The target, a DUF7848 domain-containing protein from Streptomycetaceae, posed a problem of mixed chemistry. Its site set acidic side chains and a few arginines among histidines, prolines and glycines, so an antibody Fv had to accommodate both charges while covering loops that offered little side chain to grip. All structures and binding effects described here were computed, and none has been checked by experiment.

Target sequence: MSTRAIYRHVVHTIRHAPEGGITYEAFCVTGGCGAESGPHPEQEAAQDWALRHTGRTGHDLFRRVFTDHAEVTRAE

Starting Fv: VH: EVQLQQSGGELAKPGASVKMSCKSSGYDSTGGLMHWAKQAAGAGLEWIGYILPSTGSTAYNAAFKGKATLAADKSSSTAYMAAAALTSEDSAVYYCARFLGPDEIYWGQGTTLTVSS VL: DVLMTQAPLTLPVSLGDQASISCRSSQALLSENANRYLEWYLQKPGQSPALLIYKVSSRLSGVPDRFSGSGSGTDFTLKISRVEAEDLGVYYCFQRFTKRFTFGGGTKLEIK

The predicted pose of the binder on its target:
């Protein structure tokens, strides 16, 4: 947090918003494939999808996406 | 390809407990999450929670915390849902479902629970 | 939790009619990737829910092309261009964006 940008000296915190959890996705990056795992609430489930995809296709490189949400709270 | 076979219907008295099962079969029967949903008579579907059988990790709808308990036996490809302190409001059809990919979604046939005096 | 609201609750039709069912989420299903989390199910009497549409607009293999899904943000629509008897039942929208999955309240498609 930049103290030089704070005119009023108001402190903020940022934290993971636990209500949303973390969403895990995998995308096959082999050209023309376009396959994806869809959203999974557990990393192992998205990983399991990718392993099955490789077993079916031989495609072996994936872009992984991890999504969460954050809350910013004014200290007072 | 994946099939989910649920246990038979249950008749229970108020205050009792029940445990129902969902057995996976087919090619990749042990992968992914097992989800559970409730559908009371004349009502819509309500998500209960999930279990990841490979790790035992669970998550629950807040409305079912303390009511439902999810478990799995990886060696038998079977997931379980238990419900305790039954009331007539627990009477419903209960479904298991697996969400393996965007279009790889499989539902069990449902287990009917009737809670009556 | 993301609340999914469907309209209408009951949709009476004649065979051959066009039908339109709406689903609104209490939060934006954010970003283009988030739009992929919206599904449509049909539950026929006495049966388990069956997937029709995934990722907002993709028909599952074997679903007739008279079914189409569309939408973005908070507003989503399922259309049936010519209703047939096999289309009768209860339609649900379903979101998988957040860890806590939610169904819409359902729309009963029935013969008037």
């Amino acid at each position: 947090m930049s103290t030089r940008a704070i005119y009023r000296h108001v402190v903020h915190t940022i934290r993971h918003a636990p209500e949303g959890g973390i969403t895990y996705e995998a995308f096959c990056v082999t050209g023309g494939c376009g396959a994806e795992s869809g959203p999974h609430p557990e990393q192992e489930a998205a990983q399991d999808w990718a392993l099955r995809h490789t077993g079916r296709t031989g495609h072996d490189l994936f872009r992984r996406v991890f999504t969460d949400h954050a809350e910013v709270t004014r200290a007072e | 390809e994946v099939q989910l076979q649920q246990s038979g219907g249950e008749l229970a008295k108020p205050g009792a407990s029940v445990k129902m099962s969902c057995k996976s079969s087919g090619y990749d029967s042990t992968g992914g999450l097992m989800h559970w949903a409730k559908q009371a008579a004349g009502a819509g579907l309500e998500w209960i929670g999930y279990i990841l059988p490979s790790t035992g990790s669970t998550a629950y709808n807040a409305a079912f915390k303390g009511k439902a308990t999810l478990a799995a036996d990886k060696s038998s490809s079977t997931a379980y849902m238990a419900a305790a302190a039954l009331t007539s409001e627990d009477s419903a059809v209960y479904y298991c479902a697996r969400f393996l990919g965007p279009d790889e979604i499989y539902w069990g046939q449902g287990t009917t629970l009737t809670v009556s005096s | 939790d993301v609340l999914m609201t469907q309209a209408p609750l009951t949709l009476p039709v004649s065979l051959g009619d066009q039908a339109s069912i709406s689903c609104r989420s209490s939060q934006a299903l954010l970003s283009e990737n988030a739009n992929r989390y919206l599904e449509w199910y049909l539950q026929k009497p006495g049966q388990s829910p069956a997937l029709l549409i995934y990722k907002v607009s993709s028909r599952l293999s074997g679903v007739p092309d008279r079914f189409s899904g569309s939408g973005s943000g908070t507003d989503f629509t399922l259309k049936i261009s010519r209703v047939e008897a096999e289309d009768l039942g209860v339609y649900y929208c379903f979101q998988r964006f957040t860890k806590r999955f939610t169904f819409g309240g359902g729309t009963k498609l029935e013969i008037k």

Binder residues carry H: for the heavy chain or L: for the light chain, and target residues have no prefix. Numbering is sequential along each chain and follows no antibody scheme. Each trial modified the baseline, the best design up to that point.

Trial 1 made the replacements H:L33N + L:Y37R. The CDR-H1 leucine had packed against P41 and E42, and the CDR-L1 tyrosine against P39. Predicted affinity fell sharply. No reliable pose emerged, but both replacements put polar groups against proline rings, which generally suit nonpolar partners.

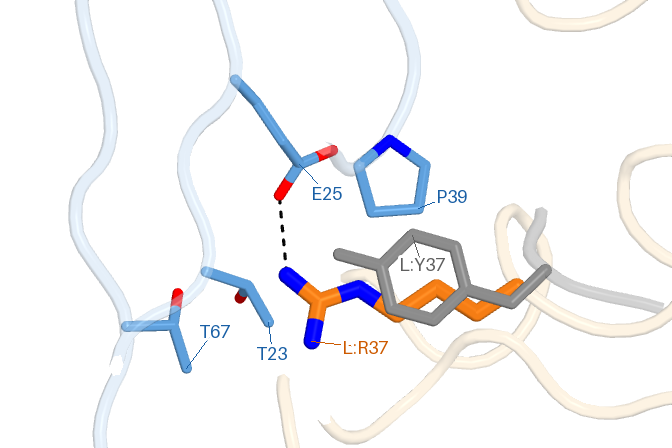
L:Y37R near T23, E25, P39 and T67, with the old side chain gray, the new one orange and target residues blue. The close-ups each come from a single predicted structure, whose polar contacts are dashed; the description keeps to bonds found in a majority of the models.

In trial 2, H:Y50L + L:F97W changed a CDR-H2 tyrosine that lay against P41 and E42 and hydrogen-bonded to the latter, and a CDR-L3 phenylalanine that grazed T23 and H69. The calculation disfavored the pair. The pose was uncertain, so either the missing hydroxyl or the larger ring could have been responsible.

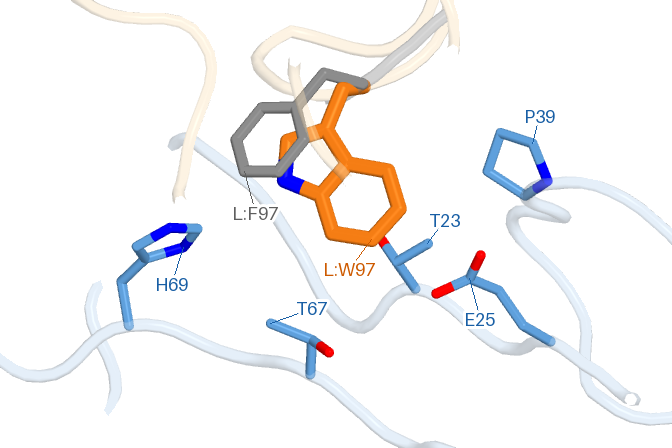
L:F97W with T23, E25, P39, T67 and H69.

Trial 3, L:E32S + L:S58N, involved CDR-L1 and CDR-L2 residues with no lasting target contact. Predicted affinity was essentially unchanged, and the baseline stayed. The new residues found no steady partners either, which probably explains the indifference, although H:L33 slipped off E42.

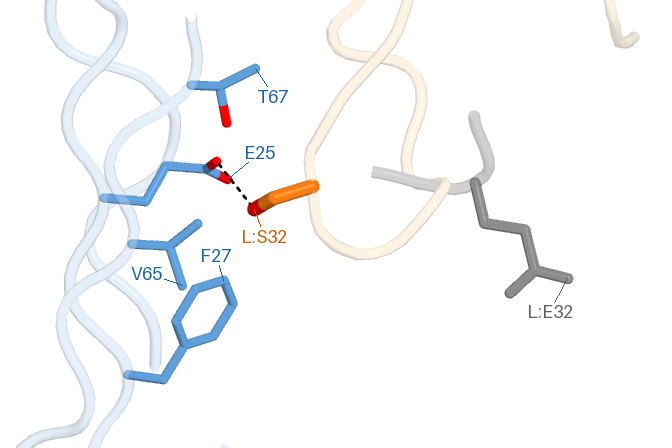
L:E32S near E25, F27, V65 and T67, with the old binder laid onto the new pose.

Trial 4 combined H:G31A + H:G101T. The first glycine, in CDR-H1, had brushed D48, and the second, in CDR-H3, S37 and W49. The modelled interaction got weaker. No dependable pose was available to show whether either added side chain crowded the target.

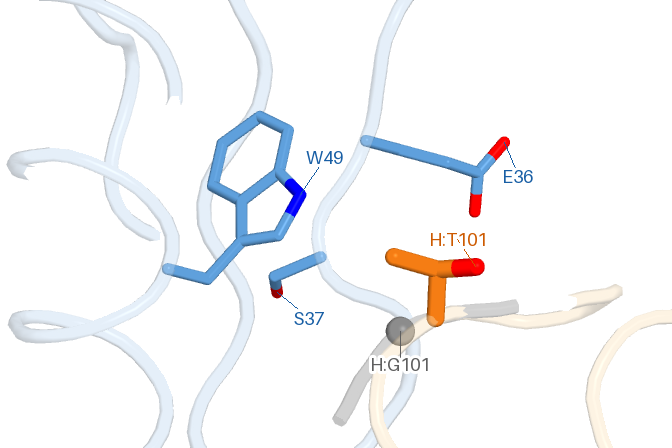
H:G101T with E36, S37 and W49.

Trial 5 tested H:G101K alone, at the same glycine beside S37 and W49. It was expected to hurt binding. The pose was again unresolved, and despite nearby E36, a positive charge brought no evident benefit. With threonine also in a disfavored design, this position may have needed glycine's small size or backbone freedom.

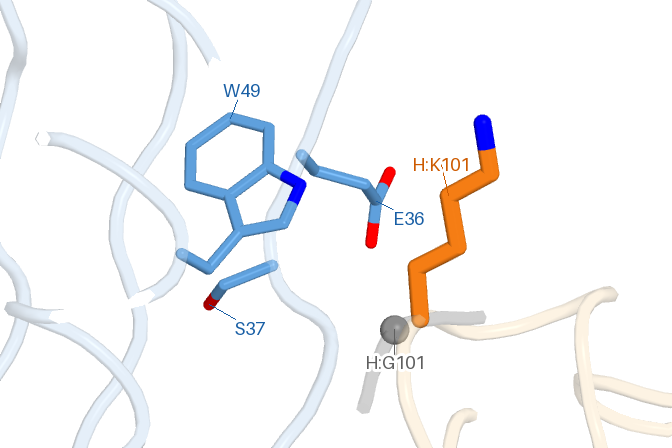
H:G101K with E36, S37 and W49.

Trial 6 introduced H:L100Y in CDR-H3, where leucine had hydrogen-bonded to R52 through the backbone. Predicted affinity increased, and this became the baseline. The tyrosine packed against R52 and made a backbone hydrogen bond with H40. H:D28 gained a backbone bond to R52, H:L33 reached A45 and H:L52 reached E44, while H:P102 left E36. An aromatic ring is a good partner for arginine's flat, charged end, and it may have helped seat the neighboring loops.

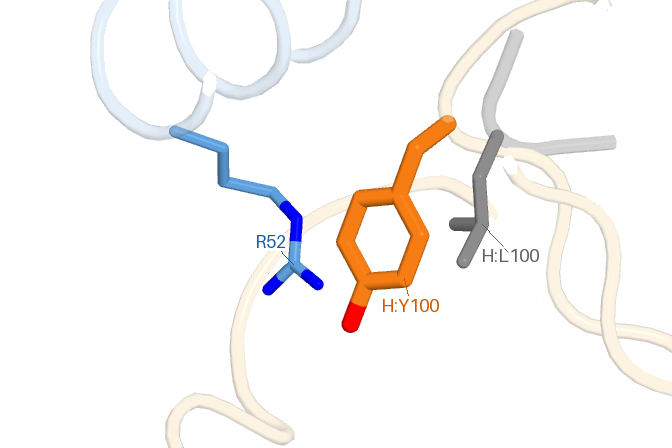
H:L100Y with R52.

In trial 7, H:P102A + L:Y37E replaced a CDR-H3 proline resting on S37 and G38, and the tyrosine that now covered T23, E25 and P39 and hydrogen-bonded to E25. Predicted affinity was lower. Alanine only skimmed S37, the glutamate kept just P39, and H:D103 lost its bond to W49. Reduced packing and a carboxylate placed near E25 were both plausible costs.

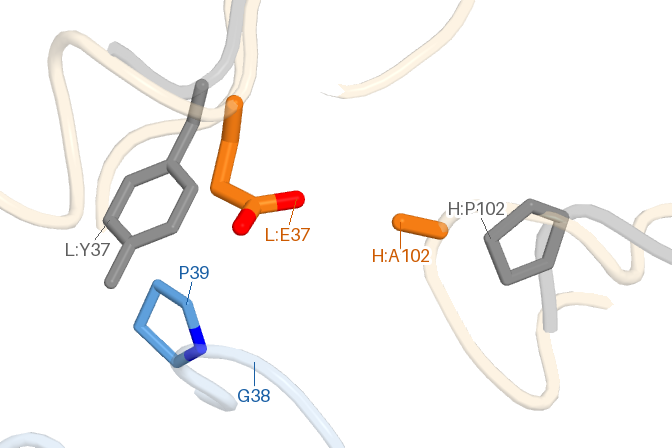
L:Y37E + H:P102A near G38 and P39, with the old binder laid onto the new pose.

Trial 8 paired H:L52V + L:R100T. The CDR-H2 leucine had touched E42 and E44, while the CDR-L3 arginine lay along E19 and bonded to its backbone. The modelled interaction weakened. Valine reached only E42, and threonine held no steady contact, suggesting that one or both were too short. H:S57 also lost its bond to E42, and H:D28 came close to the like-charged D48.

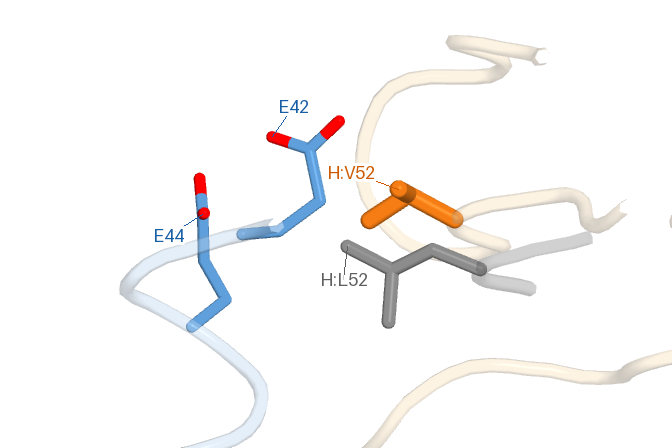
H:L52V with E42 and E44.

Trial 9, H:Y50R + H:Y100W, exchanged the tyrosine on P41 and E42 and the tyrosine between H40 and R52. The calculation strongly disfavored it. Without a trustworthy pose, the cause stayed open. Arginine might seem a natural partner for E42 and tryptophan for R52, but together they were poor substitutes.

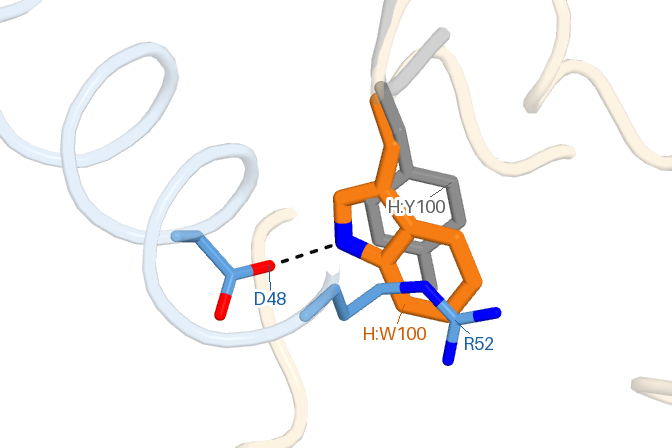
H:Y100W with D48 and R52.

Trial 10 brought in H:P102Y + L:N33I, at the proline on S37 and G38 and a CDR-L1 asparagine without a stable partner. The pair was expected to help and was carried forward. The tyrosine spread across E36, G38 and P39, the isoleucine met H69, and H:E104 reached R52. Some contacts lapsed, including H:L52 with E44 and L:L30 with E19, but the added coverage apparently outweighed them.

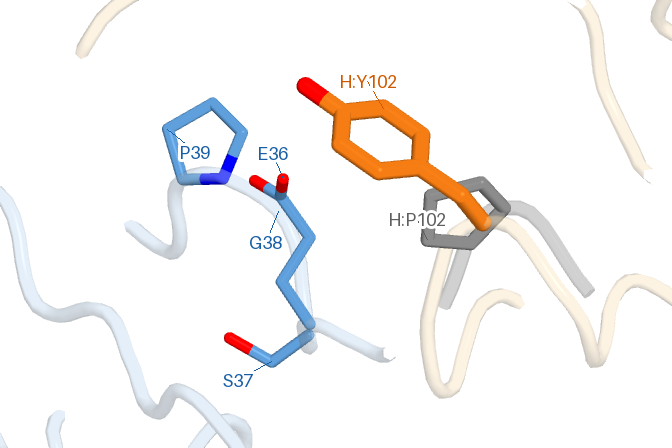
H:P102Y with E36, S37, G38 and P39.

Trial 11 made the reversal H:Y102P, removing the ring from E36, G38 and P39 while retaining L:I33. Predicted affinity decreased. Proline returned to S37 and G38, and H:E104 left R52, although the E44 and E19 contacts came back. This isolated a contribution from the tyrosine, probably because a broad ring can lie against the backbone that glycine leaves exposed.

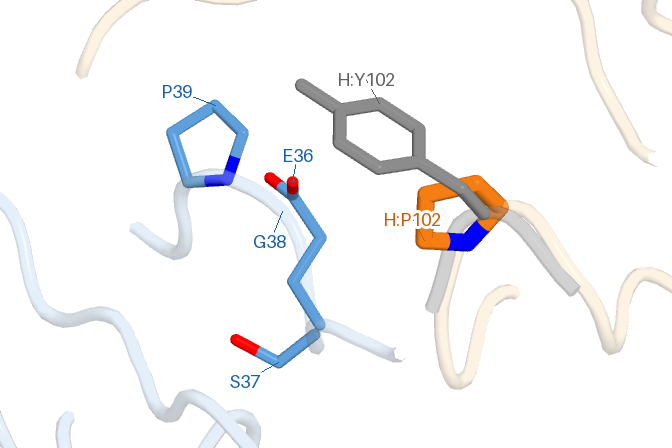
H:Y102P with E36, S37, G38 and P39.

In trial 12, H:Y102R + L:F97H altered that same tyrosine and the phenylalanine lightly touching G20, T23 and H69. The modelled interaction became much weaker. Arginine formed a salt bridge with E36, and histidine bonded to the E19 backbone. However, the packing on G38 and P39 vanished, along with the links from H:D103 to W49 and R56. The new polar contacts seemingly could not repay those losses.

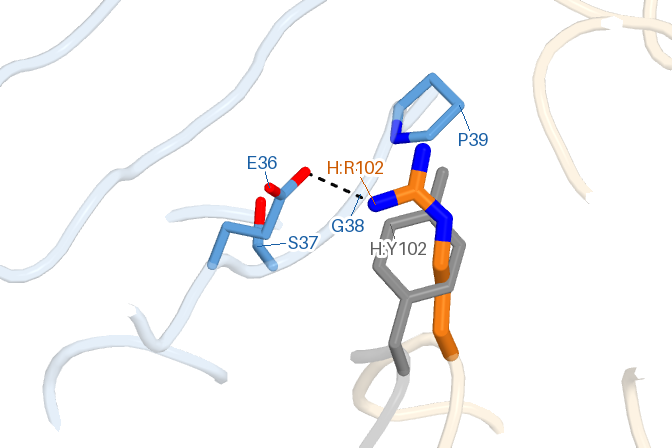
H:Y102R with E36, S37, G38 and P39.

Trial 13 tried H:L33Y + H:S54R, at the leucine against P41, E42 and A45 and a CDR-H2 serine hydrogen-bonded to E44. Predicted affinity stayed about level, so neither was kept. The tyrosine preserved the packing and added bonds to H40 and the E42 backbone. The arginine lay on E44 and formed a salt bridge with D48, while L:F101 left P41. The richer contacts did not account for the flat result, though stripping water from polar groups may have offset them.

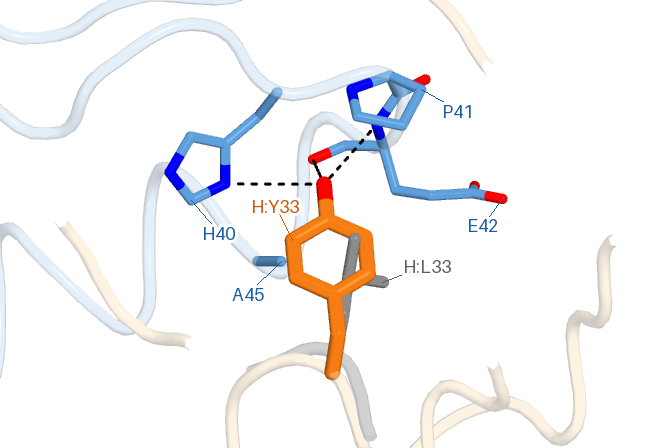
H:L33Y with H40, P41, E42 and A45.

Trial 14, H:S57G + H:Y100A, took away a CDR-H2 hydroxyl bonded to E42 and the ring against R52. Predicted affinity was far lower. Glycine made no lasting contact, alanine had only a backbone bond to R52, and the backbone bonds from H:D28 to R52 and H:G32 to D48 disappeared. Both truncations probably loosened the heavy chain's hold, in unknown shares.

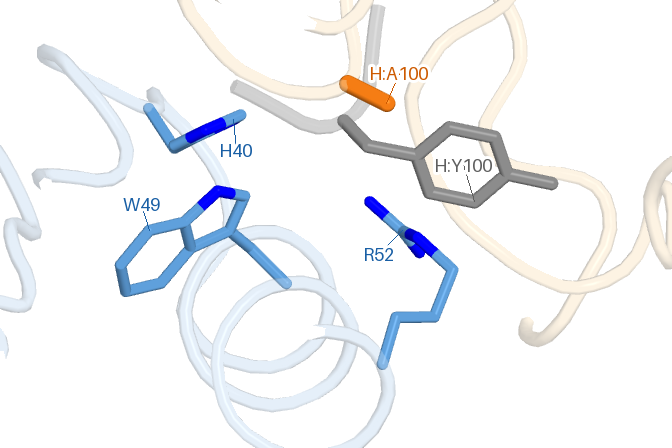
H:Y100A with H40, W49 and R52.

Trial 15 made L:L29M + L:T98N, where the CDR-L1 leucine had touched E19 and the CDR-L3 threonine G20. The calculation favored the pair, which entered the baseline. Both contacts persisted, the asparagine added a hydrogen bond to the E19 backbone, and L:L30 regained E19. An amide suits exposed backbone, making that bond a plausible reason, but the methionine's share was not separated.

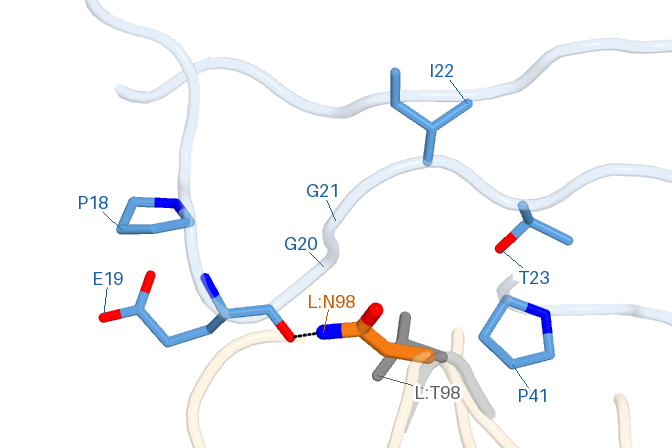
L:T98N with P18, E19, G20, G21, I22, T23 and P41.

Trial 16 applied H:Y100N + L:N98H to the tyrosine engaging H40 and R52 and the asparagine engaging E19 and G20. It was expected to hurt binding badly. The pose shifted, and neither new residue held the target. H:F99 left H40, H:Y102 left P39, and L:K55 lost a salt bridge to E25, suggesting that the disturbance spread through both chains.

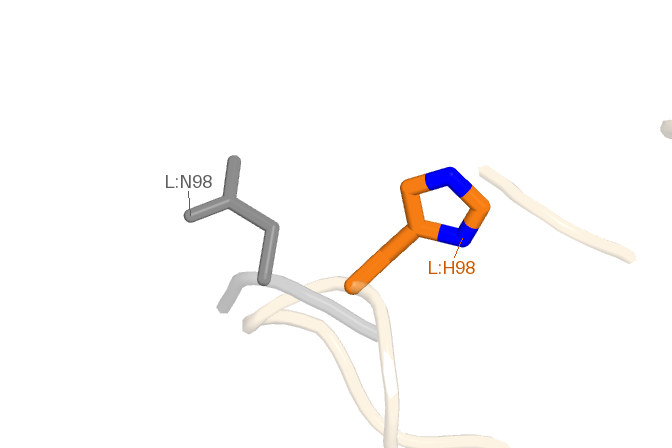
L:N98H with the old binder laid onto the new pose and no target residue close enough to be drawn.

In trial 17, H:Y100A + L:N98H replaced the same partners of H40, R52, E19 and G20. Predicted affinity dropped, though less than in trial 16. Alanine made a backbone bond to R52, and histidine rested on G20 and G21 without bonding to E19. The two trials differed only at H:100, so asparagine appeared less well tolerated there than alanine, for reasons the side-chain contacts left unclear.

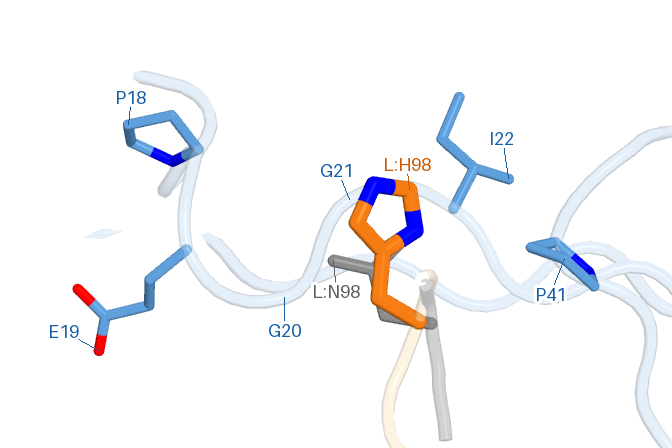
L:N98H with P18, E19, G20, G21, I22 and P41.

The best design was that of trial 15, carrying H:L100Y + H:P102Y + L:L29M + L:N33I + L:T98N. Its interface was modelled with confidence, and its predicted affinity was far higher than at the start.

Final Fv: VH: EVQLQQSGGELAKPGASVKMSCKSSGYDSTGGLMHWAKQAAGAGLEWIGYILPSTGSTAYNAAFKGKATLAADKSSSTAYMAAAALTSEDSAVYYCARFYGYDEIYWGQGTTLTVSS VL: DVLMTQAPLTLPVSLGDQASISCRSSQAMLSEIANRYLEWYLQKPGQSPALLIYKVSSRLSGVPDRFSGSGSGTDFTLKISRVEAEDLGVYYCFQRFNKRFTFGGGTKLEIK

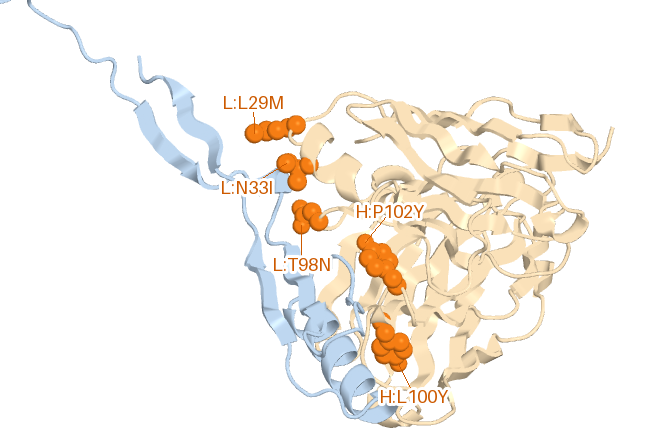
The final complex, with the target pale blue, the binder pale orange and side chains that differ from the start as orange spheres.

The predictions most clearly favored tyrosines in CDR-H3, with H:Y100 against R52 and H:Y102 across E36, G38 and P39, and a glycine between them. With less direct evidence, they favored keeping H:L33, H:Y50, H:L52 and L:Y37 as packing surfaces around P39 to E42, and hydroxyls at H:50, H:57 and L:37 for E42 and E25. The E19 backbone suited the hydrogen-bond donors L:N98 and L:R100. In the final model, charges complemented this packing, with H:D103 and H:E104 facing R56, H:E104 also facing R52, and L:K55 facing E25 and E36.

The calculations argued against shrinking H:Y100 or H:Y102, adding a side chain at H:101, and trading interface tyrosines for charged residues, although much of that evidence came from paired replacements. A new salt bridge or hydrogen bond did not by itself ensure higher predicted affinity.